# Nanobody replacements at the helical face of RecX

The nanobody covered a mostly helical face of the bacterial regulatory protein RecX, along with nearby loops, where aromatic and aliphatic side chains lay among charged ones. All structures and binding outcomes here came from computation, and none was measured.

Target sequence: MTEEEPSYAQALQKAFRALAARDRSEREIRTRLKTGKFDDATVDSVVKRLYELGYLDDVAVARRWVRNLAVERLMSDRRIGVRLSDRGLDREVIRASLEEVRREISEAAAVRKILRREIGRTPLPAGTKERQKMVRRLMGLGFPPEAVFDNIREIGNEEEDIP

Starting nanobody: QVKLQQSGGGLVQPGGSLRLSCAASESVFRIPQMGWYRQAPGNQRELVATILLVPIILYADSVKGRFTISRDNAKNTVYLQMNNLEPGDTAVYYCNLIALARPGRFGDYWGQGTQVTVSS

The predicted pose of the binder on its target:
């Protein structure tokens, strides 16, 4: 298929409009073009051309999505992974992007920010229902136990040692 | 911030010609797609012509052979030469750019609109 066929031109226009609406993975672009009834050869040609022009880059998209989800939304790796997989990113791209962002903001740091936002400096003493509820909530959000317990213990211990 | 400025348009008799222009601000990194749309009263906005950065051009069937789209990449400007105008071409014409203000992020930008009226 040549790049100047009418079908190719229409598919490329549709791809540009989709990219203008929001960030998209390669899989999302392929799905949109297939929904638009373009054949596989046309879809392959458009995707190849978008990569050549620098307009598709799943790694770059993953970095932007992971940063927003990890830094702005304070999500766990488990939940970010599900979200990105649902949007068509490969497992390796997701893993690498998470490793990168977690060198900047760990899951433990994210849990600390959640606690500061929701309960400020209020202690969560051991054995209270409030502490048990918070632990269950944070673990339900997908955070690893060590990130949850370390933060819960630190706040309760440090704030209880007031002179 | 990408801003668009349209010019051209007006009143013309059937068979006449008009040329529309639309320029983007210098704050654009790249413009992979430029186009013209039109909207007559009571109708939905419809595509007239699109020109991509790769030199590919699409025209609506109703304007093929009469309208010519072109772009000047140095001036970030798209043109629509409209010849042999008909009363059915009467509409507000909007330029549209799909552009990147910076690498990696597409935006969808619209001009303010220009009235074209074709009447005897």
């Amino acid at each position: 298929m040549t790049e100047e066929e009418p079908s190719y031109a229409q598919a490329l226009q549709k791809a540009f409009r989709a990219l203008a609406a929001r960030d998209r993975s390669e899989r999302e672009i392929r799905t949109r073009l297939k929904t638009g009834k373009f054949d596989d050869a046309t879809v392959d040609s458009v995707v190849k051309r978008l990569y050549e022009l620098g307009y598709l880059d799943d790694v770059a998209v993953a970095r932007r999505w992971v940063r927003n989800l990890a830094v702005e939304r304070l999500m766990s790796d488990r939940r970010i992974g599900v979200r990105l997989s649902d949007r068509g990113l490969d497992r390796e791209v997701i893993r690498a992007s998470l490793e990168e962002v977690r060198r900047e903001i760990s899951e433990a740091a994210a849990v600390r920010k959640i606690l500061r936002r929701e309960i400020g400096r209020t202690p969560l003493p051991a054995g209270t229902k409030e502490r048990q509820k918070m632990v269950r909530r944070l673990m339900g959000l997908g955070f690893p136990p060590e990130a949850v317990f370390d933060n819960i213990r630190e706040i309760g211990n440090e704030e209880e040692d007031i002179p | 911030q990408v801003k668009l400025q349209q010019s051209g348009g007006g009143l013309v008799q059937p068979g006449g010609s008009l040329r529309l222009s639309c320029a983007a601000s210098e704050s654009v990194f790249r413009i992979p797609q430029m186009g013209w749309y039109r909207q007559a009263p009571g109708n939905q906005r419809e595509l007239v012509a699109t020109i991509l950065l790769v030199p590919i051009i699409l025209y609506a069937d109703s304007v093929k052979g009469r309208f010519t789209i072109s772009r000047d990449n140095a001036k970030n400007t798209v043109y629509l030469q409209m010849n042999n105008l008909e009363p059915g071409d009467t509409a507000v014409y909007y330029c549209n750019l799909i552009a990147l203000a910076r690498p990696g992020r597409f935006g969808d930008y619209w001009g303010q609109g220009t009235q074209v009226t074709v009447s005897s």

Residues were numbered sequentially along each chain, without an antibody numbering scheme. Each variant was made from and compared with the reference, the best design up to that point, and its replacements were kept only if it became the new reference.

## V54D

Binder Val54, in CDR2, only grazed target Arg49 and Leu53. With V54D, predicted binding improved, and this variant became the reference.

Asp54 held no steady contact, but binder Leu53 now reached target Phe16, and binder Leu100 reached target Tyr55. A carboxylate may have suited this peripheral spot near an arginine better than valine did, although no salt bridge appeared.

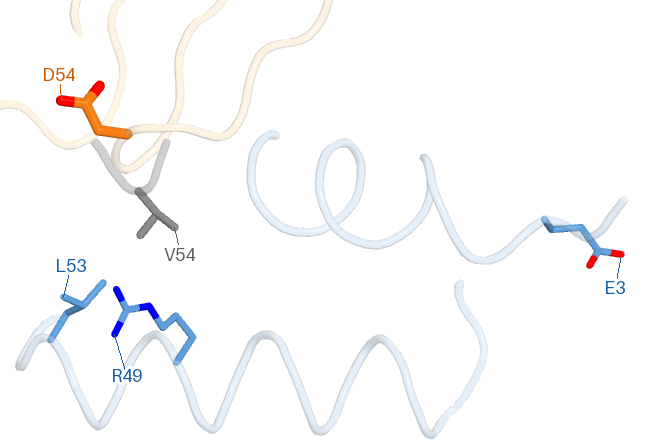
V54D near target Arg49 and Leu53, with the old side chain gray, the new one orange and target residues blue. Only one of the repeated predictions is pictured each time, with dashes for its possible hydrogen bonds; only those that persist from model to model count as bonds in the text.

## I98E

Binder Ile98, in CDR3, rested against target Phe16, Arg17 and Ala20. When I98E was modeled, the complex was severely destabilized.

No reliable binding pose emerged. Despite the nearby arginine, the site probably needed a nonpolar side chain, since burying a carboxylate against phenylalanine and alanine is costly.

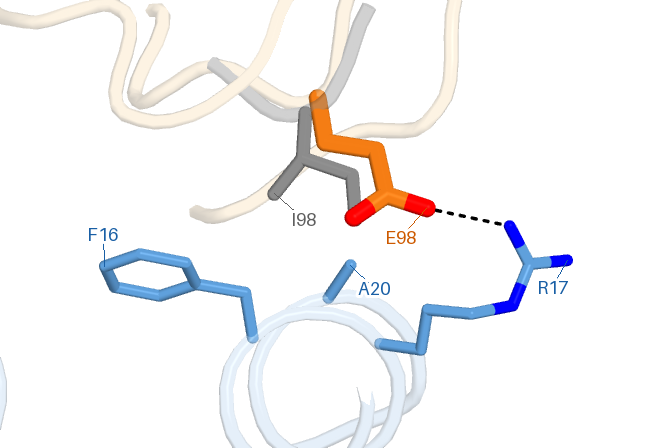
I98E with target Phe16, Arg17 and Ala20.

## N96I and G104L

In CDR3, binder Asn96 hydrogen-bonded to target Arg17, and Gly104 brushed target Asp23 and Arg64. With N96I and G104L in place, the target was predicted to be engaged far worse than by the reference.

The binder's placement became uncertain. Isoleucine could not keep the hydrogen bond, and leucine may have crowded or strained the loop, but their effects could not be separated.

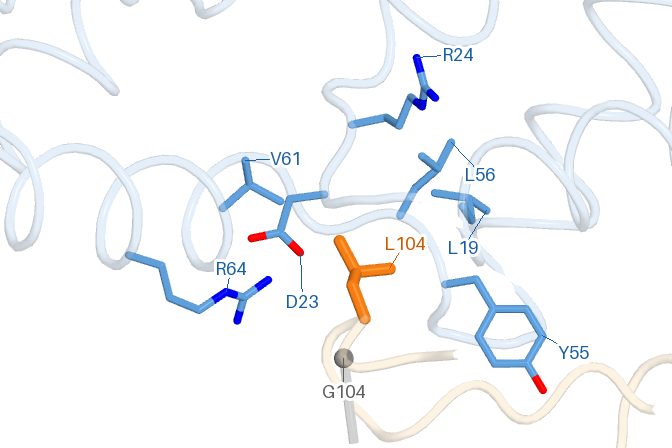
G104L among target residues including Asp23, Tyr55 and Arg64.

## L58G

Binder Leu58, in CDR2, lay against target Ala9 and Gln10. L58G sent predicted binding sharply down.

Gly58 made no lasting contact, and binder Leu53 lost target Phe16. The leucine likely anchored CDR2 on the target's first helix and helped position the rest of the loop.

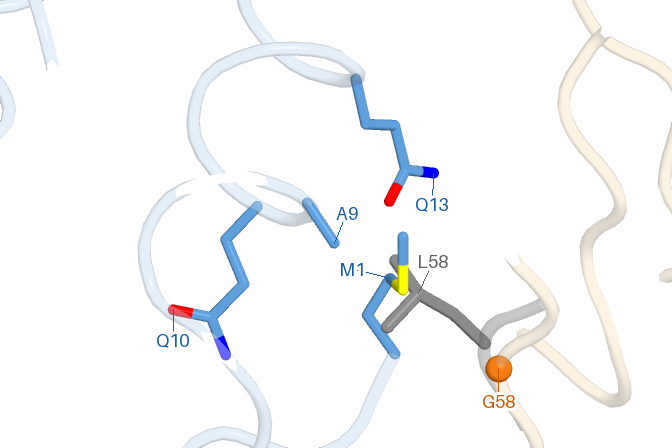
L58G with target Ala9, Gln10 and Gln13.

## L52I

Binder Leu52, in CDR2, touched target Leu12, Gln13 and Phe16. Predicted binding improved with L52I, which joined V54D in the new reference.

Ile52 touched the same residues, while framework Tyr37 of the binder lost a hydrogen bond to target Arg17. The different branching may have fitted the helix better, but the contacts did not explain the gain.

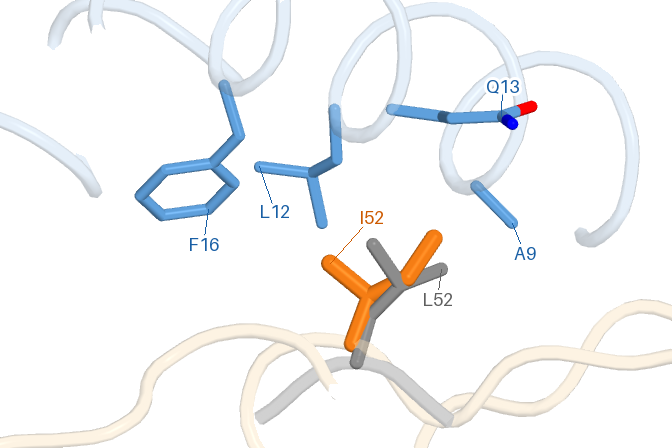
L52I with target Leu12, Gln13 and Phe16.

## L58K and F106H

Binder Leu58 met target Ala9, Gln10 and Gln13, while Phe106 in CDR3 met target Phe16, Leu19 and Tyr55. When L58K and F106H were modeled, the complex was greatly destabilized.

Lys58 found no steady partner, and His106 shifted to target Ala20 and Arg22. Binder Leu100 picked up target Phe16 and Leu19, but CDR2 lost its hold on target Leu12. Both replacements put polar groups at hydrophobic contacts, so either could have been responsible.

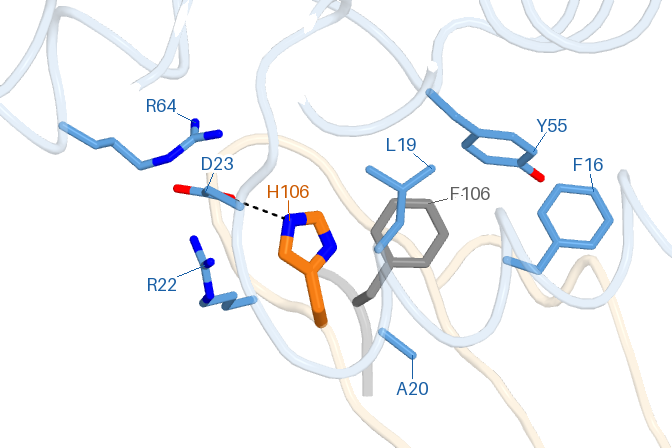
F106H among target residues including Phe16, Leu19, Ala20, Arg22 and Tyr55.

## F106L and D108G

Binder Phe106 sat against target Phe16, Leu19 and Tyr55, while Asp108 in CDR3 formed a salt bridge with target Arg17 and touched Ala20. With F106L and D108G in place, the target was predicted to be engaged about as well as by the reference, which was retained.

Leu106 kept the phenylalanine's partners, suggesting that aliphatic bulk could serve here. Gly108 only skimmed target Ala20. Target Arg17 lost the salt bridge and its bond to binder Asn96 but regained binder Tyr37, which may have compensated.

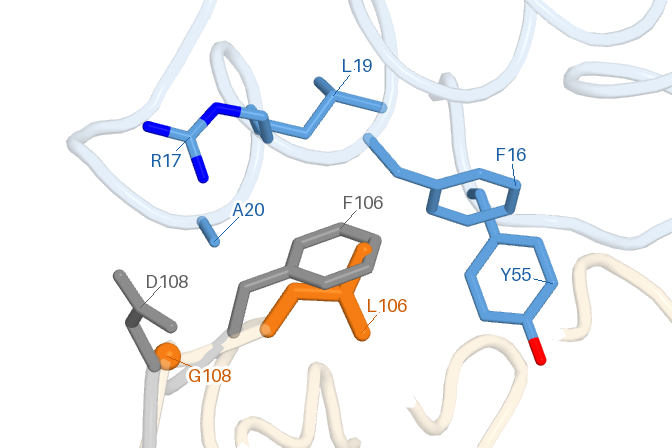
F106L and D108G with target Phe16, Arg17, Leu19, Ala20 and Tyr55.

## P32T and L58E

Binder Pro32, in CDR1, contacted target Phe16 and Tyr55, and Leu58 contacted target Ala9, Gln10 and Gln13. Together, P32T and L58E lowered predicted binding steeply.

Thr32 kept the proline's contacts and added a hydrogen bond to target Tyr55, though binder Arg30 lost its hold nearby. Glu58 retained only target Ala9. The earlier glycine result made the missing leucine a plausible cause, without clearing P32T.

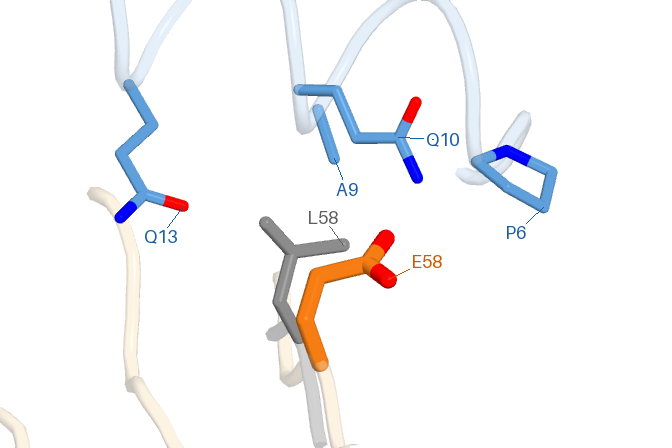
L58E with target Ala9, Gln10 and Gln13.

## L53V and L100S

Binder Leu53, in CDR2, nestled against target Leu12, Phe16 and Leu53, while binder Leu100 in CDR3 leaned on target Tyr55. Predicted binding suffered badly with L53V and L100S.

Val53 traded target Leu12 for Tyr55, Ser100 had no stable contact, and binder Phe106 lost target Phe16. The smaller side chains probably left the hydrophobic patch underfilled, though neither was tested alone.

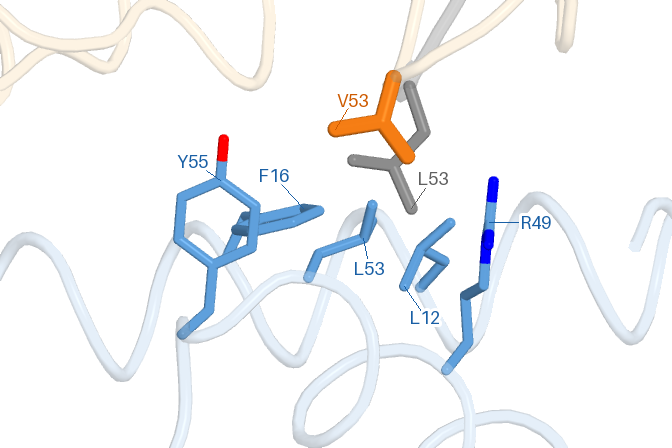
L53V with target Leu12, Phe16, Leu53 and Tyr55.

## I52L and R102G

Binder Ile52 touched target Leu12, Gln13 and Phe16, whereas Arg102 in CDR3 had no steady partner. When I52L and R102G were modeled, the complex was stabilized, and this variant became the reference.

Leu52 touched target Ala9, Leu12 and Gln13, and Gly102 remained out of contact. Binder Pro103 settled onto target Asp57 and Ala60, and framework Leu47 reached target Gln13. With Leu52 restored, only R102G distinguished this design from the earlier, lower-ranked V54D variant, which pointed to the glycine as the source of the gain. It may have let CDR3 bend toward the target.

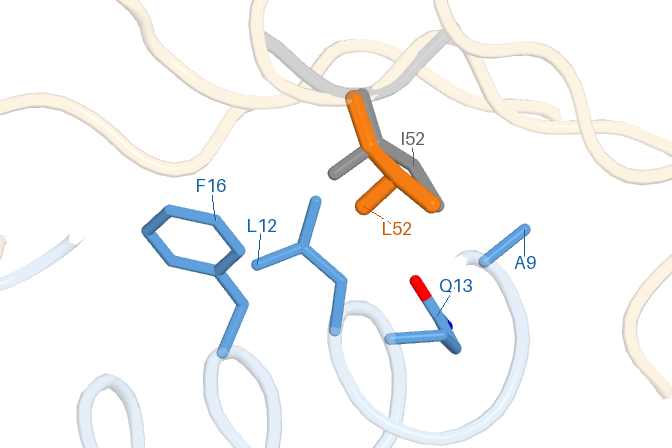
I52L with target Ala9, Leu12, Gln13 and Phe16.

## D108R

Binder Asp108 paired with target Arg17 and touched Ala20. With D108R in place, the modeled binder engaged the target far worse than the reference did.

Arg108 sat close to target Arg17, which also lost its hydrogen bond to binder Asn96. Since glycine had been tolerated here alongside F106L, charge repulsion or added bulk probably mattered more than the missing salt bridge.

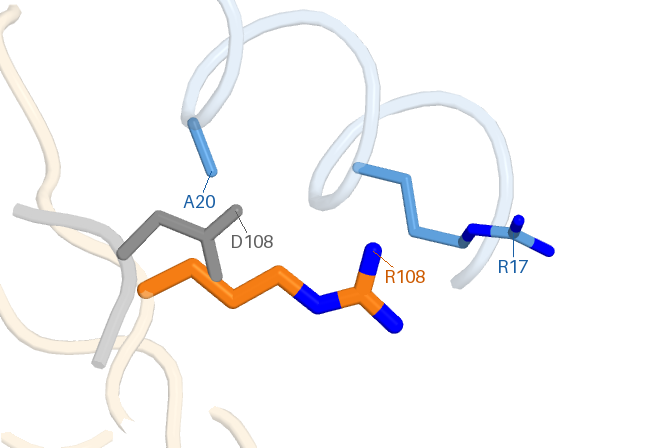
D108R with target Arg17 and Ala20.

## R105G and G107A

In CDR3, binder Arg105 formed a salt bridge with target Asp23 and lay against target Arg64 despite their like charges, while Gly107 made no steady contact. R105G with G107A brought predicted binding far below the reference.

Neither new residue held the target, and binder Leu100 and Pro103 lost target Tyr55 and Asp57, respectively. Removing the salt bridge may have loosened the loop, and alanine may also have restricted its backbone.

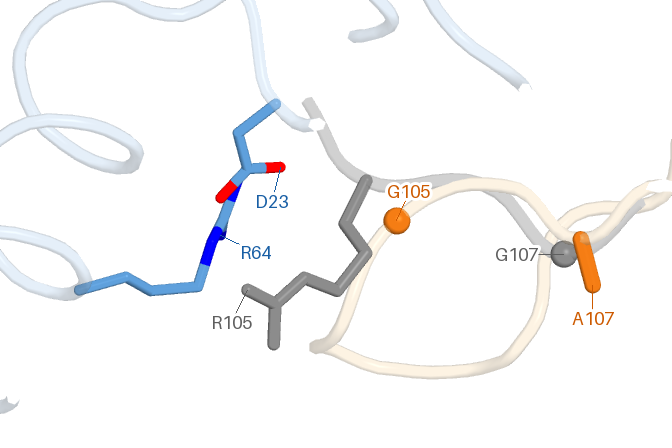
R105G and G107A with target Asp23 and Arg64.

## M34I

Binder Met34, in CDR1, had no persistent contact with the target. Predicted binding was essentially unaffected by M34I, and the reference stood.

Ile34 also stayed out of contact, although binder Gln33 now touched target Phe16. This position usually faces a nanobody's core, where a conservative hydrophobic swap could pass with little effect.

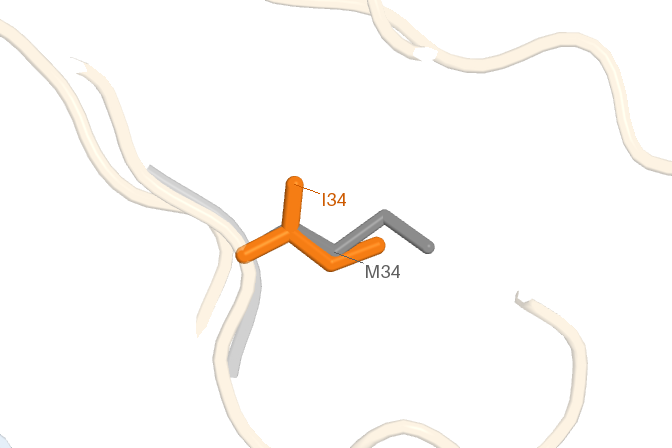
M34I, with no target residue close enough to be drawn.

## R105G and F106L

Binder Arg105 engaged target Asp23 and Arg64, and Phe106 covered target Phe16, Leu19 and Tyr55. When R105G and F106L were modeled, the complex was destabilized.

Gly105 lost the arginine's contacts, Leu106 exchanged target Leu19 for Ala20, and CDR2 gave up some packing. Because F106L had been tolerated alongside D108G, and both variants carrying R105G declined, losing the arginine was the likelier cause.

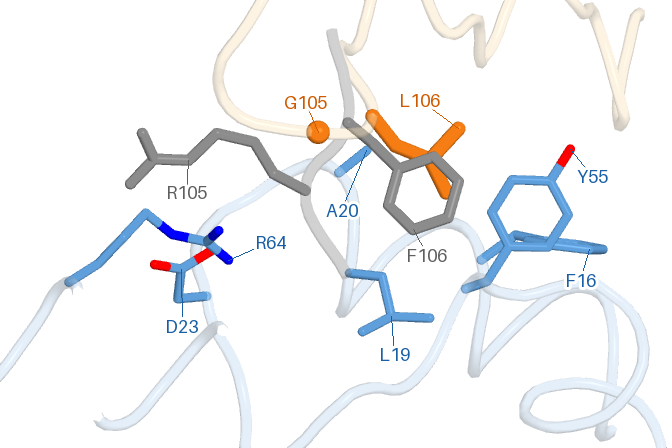
R105G and F106L with target Phe16, Leu19, Asp23, Tyr55 and Arg64.

## P32V

Binder Pro32 rested on target Phe16 and Tyr55. With P32V in place, the target was predicted to be engaged about as well as by the reference, so proline stayed.

Val32 kept both partners, with some reshuffling of neighboring contacts. A compact nonpolar side chain seemed sufficient, even without the proline ring.

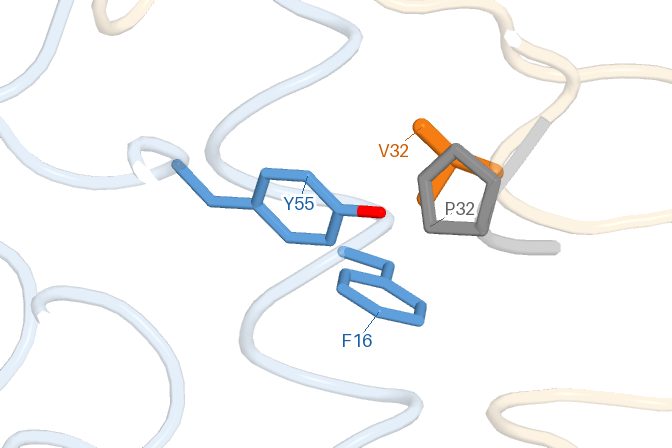
P32V with target Phe16 and Tyr55.

## T50V

Binder Thr50, in CDR2, made only glancing contact with target Gln13. T50V left predicted binding flat and was not kept.

Val50 made the same faint contact. The two side chains are similar in shape, and the hydroxyl apparently contributed little.

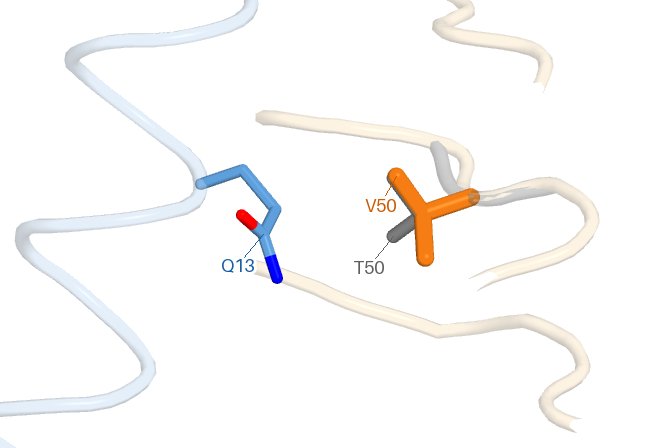
T50V with target Gln13.

## N96D

Binder Asn96 hydrogen-bonded to target Arg17. Predicted binding was about the same with N96D, and the reference was unchanged.

Asp96 formed a salt bridge with target Arg17, which also gained a hydrogen bond from binder Tyr37. Binder Asp108 already paired with that arginine, so another charge may have only repaid the cost of shedding its water.

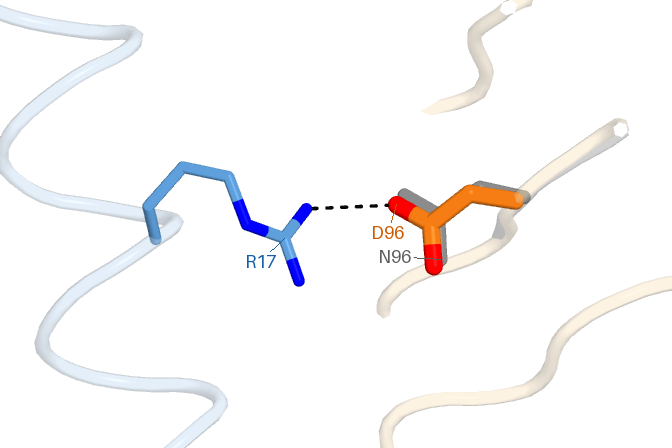
N96D with target Arg17.

## P103E

Binder Pro103, in CDR3, lay against target Asp57 and Ala60, with its backbone hydrogen-bonded to target Arg64. When P103E was modeled, the complex was strongly destabilized.

Glu103 kept no steady contact, and the salt bridge from binder Arg105 to target Asp23 disappeared. Proline probably shaped the loop tip, and a glutamate may also have been repelled by target Asp57.

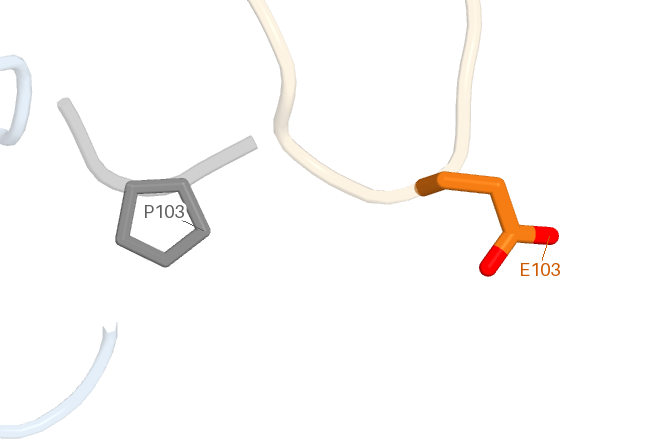
P103E, with the old binder laid onto the new pose and no target residue close enough to be drawn.

## The best design and what the target favored

The best design came from the I52L and R102G variant and differed from the start only by V54D and R102G. Its predicted binding was far better than the starting nanobody's, and its modeled interface was confident.

Final nanobody: QVKLQQSGGGLVQPGGSLRLSCAASESVFRIPQMGWYRQAPGNQRELVATILLDPIILYADSVKGRFTISRDNAKNTVYLQMNNLEPGDTAVYYCNLIALAGPGRFGDYWGQGTQVTVSS

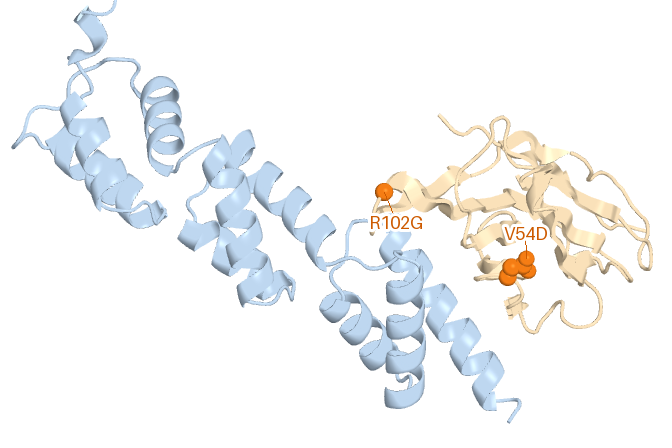
The whole final complex, with the target pale blue, the binder pale orange and side chains that differ from the start as orange spheres.

The predictions favored hydrophobic cover over target Leu12, Phe16, Leu19, Ala20 and Tyr55. Binder Ile98 was central, supported by leucine or isoleucine at 52, phenylalanine or leucine at 106, proline or valine at 32, and probably the leucines at 53 and 100. Binder Leu58 held the edge at target Ala9 and Gln10, and every variant lacking it fared much worse.

Around that patch, the models favored asparagine or aspartate at binder position 96 for target Arg17, arginine at 105 for target Asp23, and proline at 103 against target Asp57 and Ala60. Aspartate at 54 and glycine at 102 appeared to help without steady contacts of their own.

The predictions argued against charging or stripping the hydrophobic anchors, putting glutamate at binder position 103, removing binder Arg105, or placing an arginine at 108 opposite target Arg17.